# Side-chain swaps in a minibinder for a Vulcanisaeta AAA family ATPase

The starting design is a 63-residue minibinder that lays its second strand along a strand of its target, an AAA family ATPase from Vulcanisaeta, while its helices cover a neighboring, largely hydrophobic surface.

Target sequence: MNVFITSTMSDSGKTVIVGALLRILSTKGLHASPFKAQNMSLNSYPSIEGGEIALAQAMQAYVAGLMPSIYHNPVLIKPMLNDKAEYIILGKPRAQLSFNEYLSDNNAIRRLAINAIKTSIHKLTEEYDVIIGEGAGSAYEPNLAGKDLANFRPAEWLGANVFVVLDIDRGWLIYSGAWLNEVITAEVEEVS

Starting binder: MIELIKYFESENGNGYYVFRISIESIKKFSLEKLLDGDDDDDDDIEDFEKIADIYEEAKKKQN

In silico complex, binder last:
Amino acid sequence: MNVFITSTMSDSGKTVIVGALLRILSTKGLHASPFKAQNMSLNSYPSIEGGEIALAQAMQAYVAGLMPSIYHNPVLIKPMLNDKAEYIILGKPRAQLSFNEYLSDNNAIRRLAINAIKTSIHKLTEEYDVIIGEGAGSAYEPNLAGKDLANFRPAEWLGANVFVVLDIDRGWLIYSGAWLNEVITAEVEEVS
Amino acid sequence: MIELIKYFESENGNGYYVFRISIESIKKFSLEKLLDGDDDDDDDIEDFEKIADIYEEAKKKQN
């Protein structure tokens, strides 16, 4: 059974929760692997294959007792000037695109990214007992309308149980009312 | 302090587990501290074992 961590928290909060869960599951005798399908970060680290992944996933791999692999973070997006970013896929720089160019349905780099994500899920599923996936940003930002490669689509491709994590200051207001039910249900229905 | 507040399933069959987590539980950790493996850090990580318990319950429901 795979798990996908998403939240209204900052990225560092999710990253730590994934690390803690990896350590706990390892103590229970499970071979657990981190996974982040698509990460936007300037901080990278060399994988065992020699390519780049995000530093956060490399550290999560080390917490799990693993060597960092390109399959732990198949898509790394490094922001540049003028609304462009460098797209690193399976550890190799492949293109410099604007985000709008990347979101186009016909973009070859986007298709390559989708294939890299699915390949990585397949590789990790063969090797580990459980994959702990991590979402990017807030799961409840609705501006990506079915084009999301960072949250609901990777969770679906993993066949994962989704762990939605709310911080106490924000979660108190949200889950004391019907608003939480409507927000979470609307986001789930929009993806499906 | 970590508390499960809701469970539901999507139309695609994915389980959704909604947790409330205190900032105190998160502020005690960093990836650097987890890498150090100090025994005192193990007491702090017990707050996250509730997430692992719910993982085990979800695994039983799939069987």

Every structure and binding outcome here is a computed prediction, not a measurement.

Binder residues Gly15, Tyr17, Phe19 and Ile21 form backbone hydrogen bonds along the target from Val162 to Ile168. The binder's second helix meets target Met59 and Val63, and its third runs past target Arg23, Ile24 and Phe163 to Met1. Each swap is made in the template, the best binder so far.

## Tyrosine 16 to tryptophan

Is this second-strand swap likely to strengthen binding?

No, it is probably neutral, and the template stays. Both rings touch target Phe152 and Val162, while tryptophan exchanges target Val188 for Val164 and Glu187. Either aromatic side chain seems adequate.

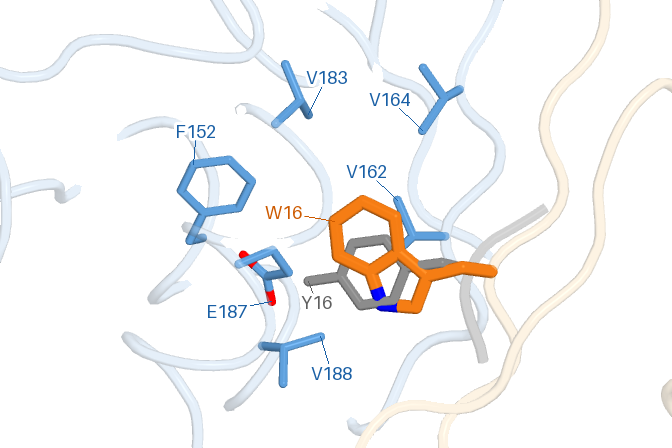
Tyrosine 16 (gray) to tryptophan (orange), with target residues including Phe152, Val162 and Val164 in blue. These views use one predicted model apiece and draw its polar contacts as dashes; the description keeps to bonds found in a majority of the models.

## Alanine 58 to phenylalanine

How does a design with this third-helix swap compare with the template?

It probably underperforms and is dropped. Ala58 rests against target Met1, and with phenylalanine the binder cannot be placed reliably. The ring may be too bulky for so close an approach.

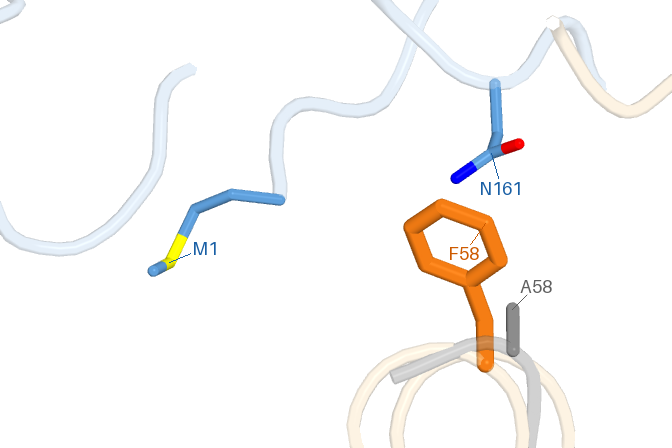
Alanine 58 to phenylalanine, with target Met1 and Asn161.

## Isoleucine 5 to glutamate

Does this first-strand swap raise, lower or preserve binding?

It is predicted to preserve it, leaving the template unchanged. Glutamate gives up isoleucine's contact with target Tyr175, and binder Tyr55 loses its hydrogen bond to the backbone of target Met1. Both interactions appear dispensable.

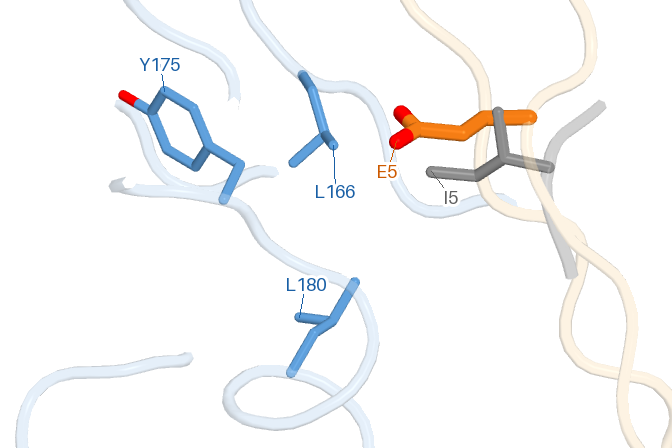
Isoleucine 5 to glutamate, with target Leu166, Tyr175 and Leu180.

## Isoleucine 51 to methionine

Is a design with this third-helix swap going to bind worse?

No, it is expected to bind better and becomes the template. Methionine keeps isoleucine's contacts with target Leu21 and Phe163 and also reaches Ile17. Nearby, binder Phe48 gains target Ile17, and binder Ala52 gains target Ile24. A longer, flexible chain may fit this hydrophobic patch more closely.

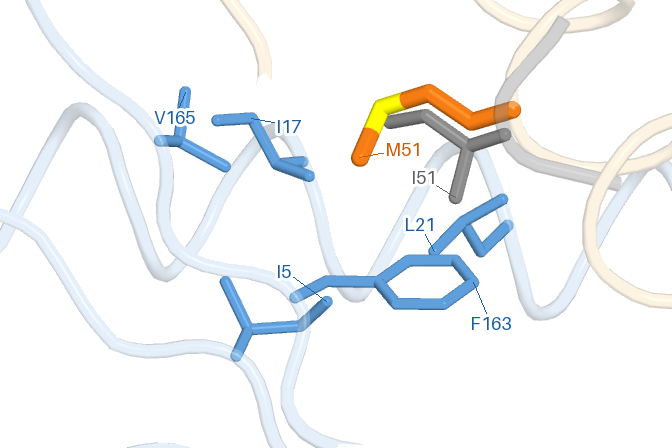
Isoleucine 51 to methionine, with target Ile17, Leu21 and Phe163.

## Isoleucine 54 to valine

Is shortening this third-helix side chain likely to strengthen binding?

Yes, likely, and valine is kept. Isoleucine has no consistent partner on the target, whereas valine meets target Phe163. Removing one carbon may let the helix settle against that ring.

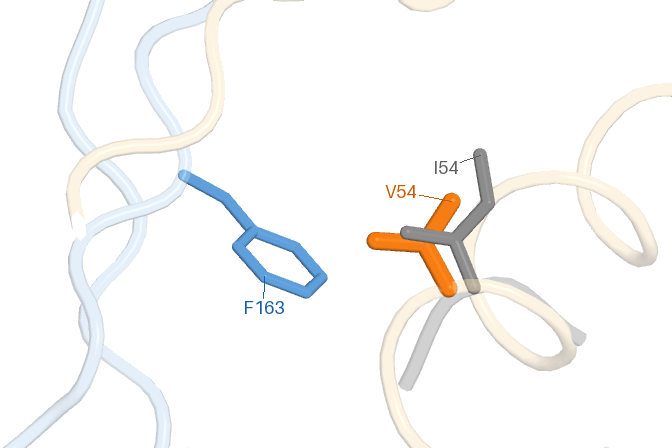
Isoleucine 54 to valine, with target Phe163.

## Serine 25 to leucine

How does this first-helix swap fare against the template?

It probably underperforms by a wide margin, so serine stays. Ser25 makes no lasting target contact, yet the leucine design has no dependable bound arrangement. The contacts do not explain the loss.

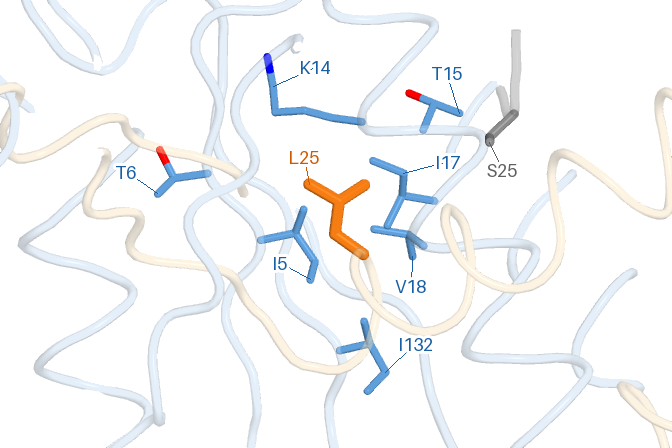
Serine 25 to leucine, overlaid on the template's pose, with target Lys14, Thr15 and Ile17.

## Phenylalanine 29 to leucine

Does this loop swap raise, lower or preserve binding?

It raises predicted binding and joins the template. Both side chains touch target Val16, while binder Ile26 loses its contact there. Leucine may fit more easily, though no new contact accounts for the gain.

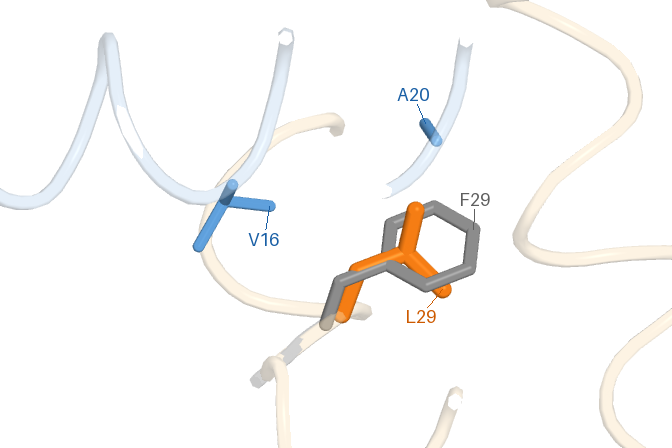
Phenylalanine 29 to leucine, with target Val16 and Ala20.

## Tyrosine 16 to aspartate

Will a design with aspartate in the second strand bind worse?

Yes, far worse in the prediction, and it is discarded. Tyr16 covers target Val162 and Val188; with aspartate, the binder's placement becomes uncertain. Since tryptophan is tolerated, the likely problem is replacing a broad ring with a short, charged group on a nonpolar surface.

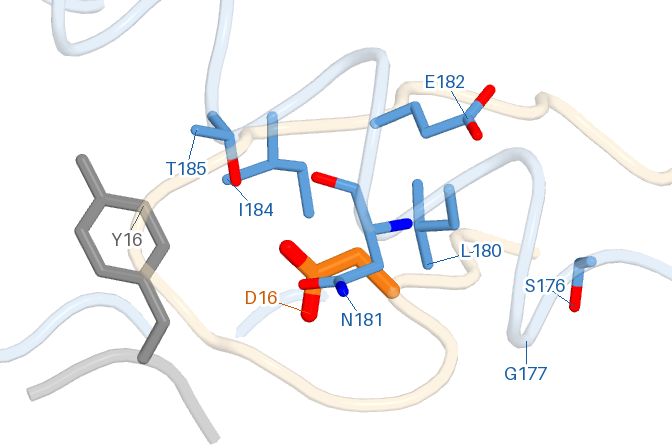
Tyrosine 16 to aspartate, overlaid on the template's pose, with target Leu180, Asn181 and Ile184.

## Valine 18 to asparagine

Is this swap, midway along the second strand, likely to strengthen binding?

No, it probably weakens it greatly, and valine stays. Val18 lies against target Val164 and Leu166, while asparagine yields no trustworthy complex. Burying a polar amide between those hydrophobic residues is presumably costly.

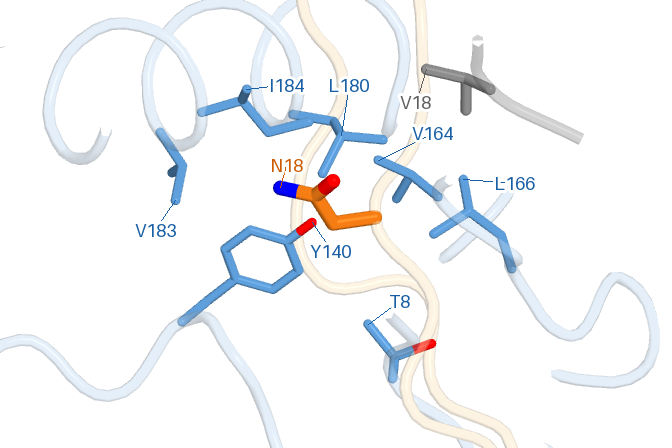
Valine 18 to asparagine, overlaid on the template's pose, with target Val164, Leu166 and Ile184.

## Asparagine 14 to isoleucine, isoleucine 23 to glutamine and leucine 35 to isoleucine

How does this combination compare with the template?

It probably outperforms it, and all three swaps carry forward. In the first helix, position 23 trades contact with target Asp169 for a hydrogen bond to target Asp167, a natural partner for glutamine's amide. Position 14 only grazes the target before and after, and position 35 keeps target Met59, Tyr62 and Val63. The hydrogen bond may help, but no swap can be credited alone.

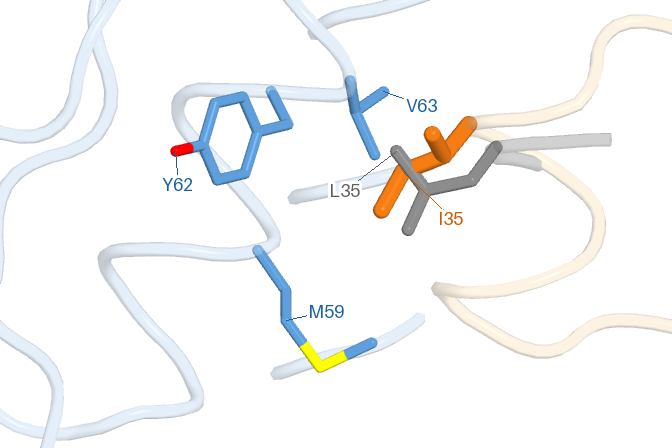
Leucine 35 to isoleucine, with target Met59, Tyr62 and Val63.

## Lysine 6 to phenylalanine

Does this first-strand swap raise, lower or preserve binding?

It sharply lowers predicted binding and is dropped. Lys6 donates a hydrogen bond to target Asn181, which phenylalanine cannot do, and the new design finds no convincing position on the target. Either the lost polarity or the added bulk could be responsible.

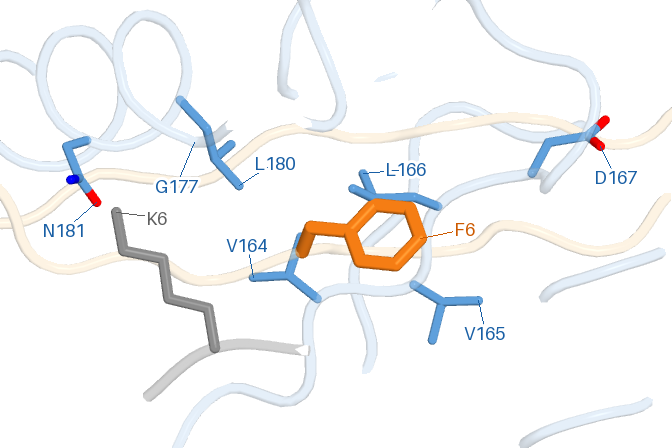
Lysine 6 to phenylalanine, overlaid on the template's pose, with target Leu166, Leu180 and Asn181.

## Serine 25 to leucine in the updated template

Is the current template going to bind worse with leucine here?

Yes, it is expected to bind far worse, and serine remains. Ser25 still lacks a regular target partner, and leucine again leaves the complex uncertain. The repeat suggests that serine supports the binder's own shape.

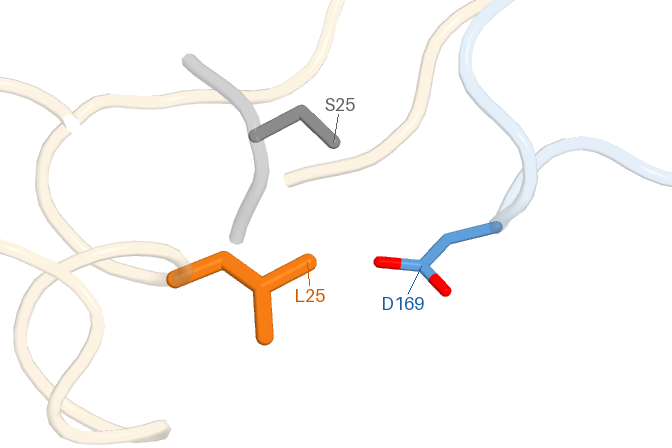
Serine 25 to leucine, overlaid on the template's pose, with target Asp169.

## Glutamate 11 to proline, aspartate 40 to glutamate and isoleucine 45 to leucine

Are these swaps together likely to strengthen binding?

No, they are probably neutral, and none is kept. Loop position 11 and third-helix position 40 make no lasting target contact in either form. Leucine at 45 retains target Ala20 and Ile24 but loses Arg23, so much of the hydrophobic cover seems to survive.

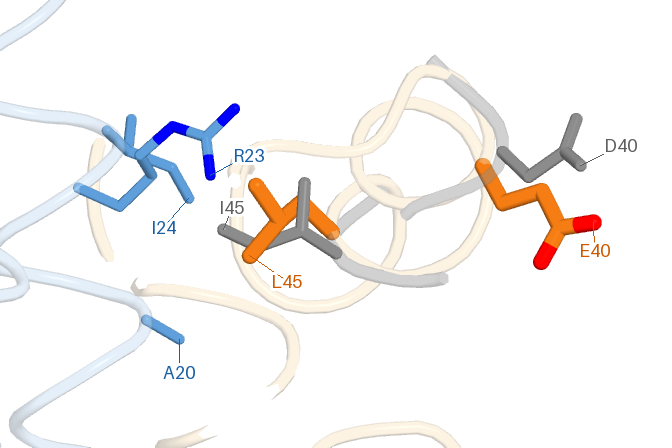
Isoleucine 45 to leucine and aspartate 40 to glutamate, with target Ala20, Arg23 and Ile24.

## Lysine 61 to glutamate

How does this charge reversal fare against the template?

It probably matches the template, which stays. Neither residue engages the target from this end of the third helix, which may be why the charge matters little.

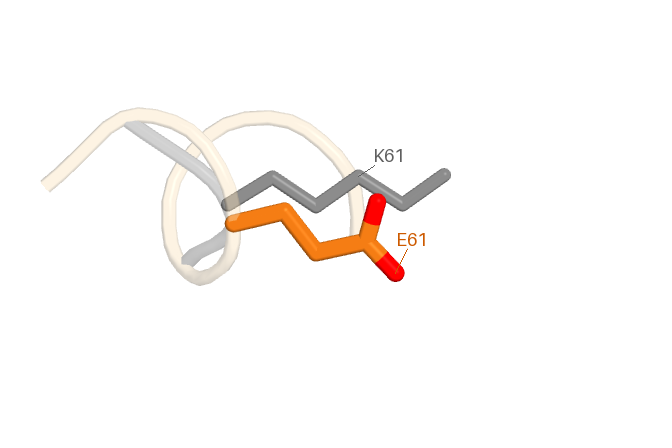
Lysine 61 to glutamate, with no target residue near enough to draw.

## Methionine 51 to leucine, alanine 52 to tryptophan and glutamate 56 to glutamine

Do these third-helix swaps raise, lower or preserve binding?

They preserve predicted binding and are not adopted. Tryptophan extends beyond alanine's partner, target Ile24, to Leu25, Lys28 and Leu30. Leucine loses methionine's reach to target Ile17, and glutamine loses a glancing contact with target Lys28. Gains and losses may cancel, or each may be small.

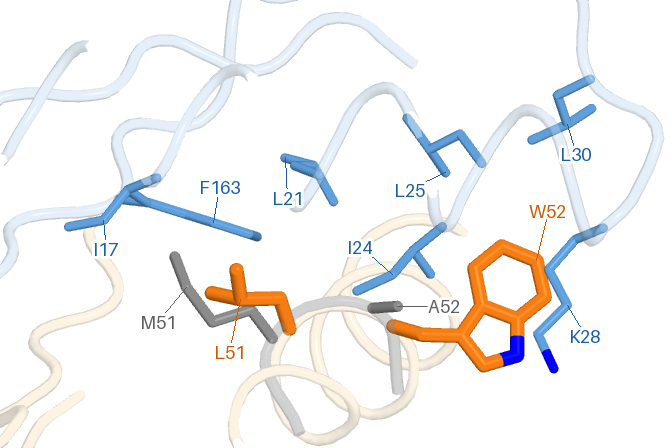
Alanine 52 to tryptophan and methionine 51 to leucine, with target Ile17, Ile24, Lys28 and Phe163.

## Aspartate 41 to valine

Will a design with valine early in the third helix bind worse?

No, it is predicted to bind better and becomes the template. Aspartate has no stable target contact, but valine leans on target Arg23, plausibly along its hydrocarbon stem. Removing a charge from this very acidic stretch may also ease repulsion within the binder.

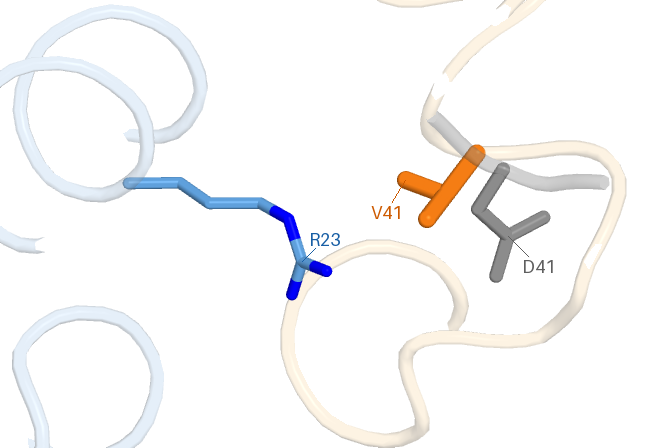
Aspartate 41 to valine, with target Arg23.

## Glutamate 46 to lysine

Is this third-helix charge reversal likely to strengthen binding?

No, it is probably neutral, and glutamate stays. Neither side chain holds a target contact. The salt bridge from binder Glu49 to target Lys28 disappears at little apparent cost.

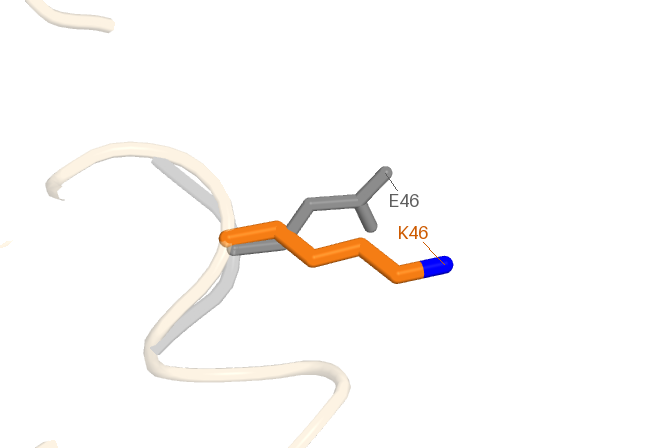
Glutamate 46 to lysine, with no target residue near enough to draw.

## Alanine 52 to isoleucine

How does this larger third-helix side chain compare with the template's alanine?

It probably matches it, so alanine stays. Isoleucine keeps target Ile24 and adds Leu21, Leu25 and Lys28, while binder Ile21 loses target Ile17. As in the design with Trp52, wider contact brings no predicted advantage.

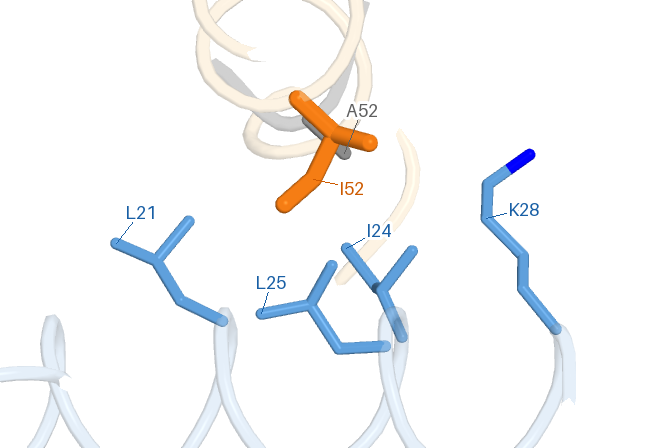
Alanine 52 to isoleucine, with target Leu21, Ile24, Leu25 and Lys28.

## What this target wants from a binder

The best design overall: MIELIKYFESENGIGYYVFRISQESIKKLSLEKLIDGDDDVDDDIEDFEKMADVYEEAKKKQN

It carries Ile14, Gln23, Leu29, Ile35, Val41, Met51 and Val54. It is predicted to bind far better than the starting design, and its interface is modelled with confidence.

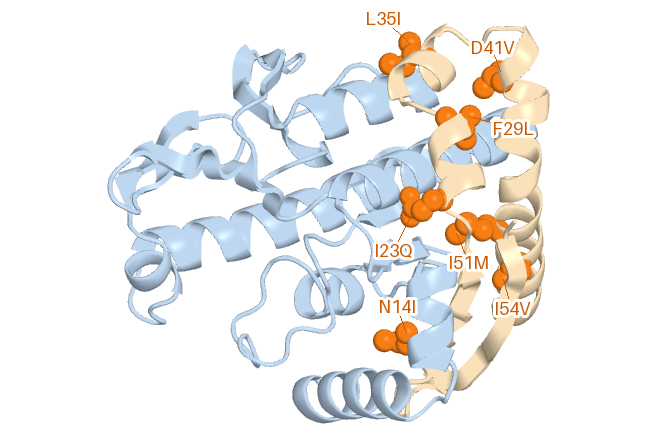
The final complex, with the target pale blue, the binder pale orange and side chains that differ from the start as orange spheres.

The predictions favor a binder strand paired with target Val162 through Ile168, bearing an aromatic residue at 16 and a nonpolar one at 18. Binder Leu31, Leu34 and Ile35 cover the helical surface around target Met59 and Val63, while binder Ile45, Phe48 and Tyr55 line the third helix's contact face. Modest hydrophobic side chains are favored around them: methionine at 51 and valine at 54 against target Phe163, valine at 41 against target Arg23, and leucine in the loop at 29. Binder Gln23 offers target Asp167 a hydrogen bond, though its separate value is untested.

The predictions disfavor aspartate at 16, asparagine at 18, and bulky hydrophobic replacements for binder Lys6, Ser25 or Ala58. Enlarging position 52 or reversing the charge at 46 or 61 appears tolerated, with no expected gain.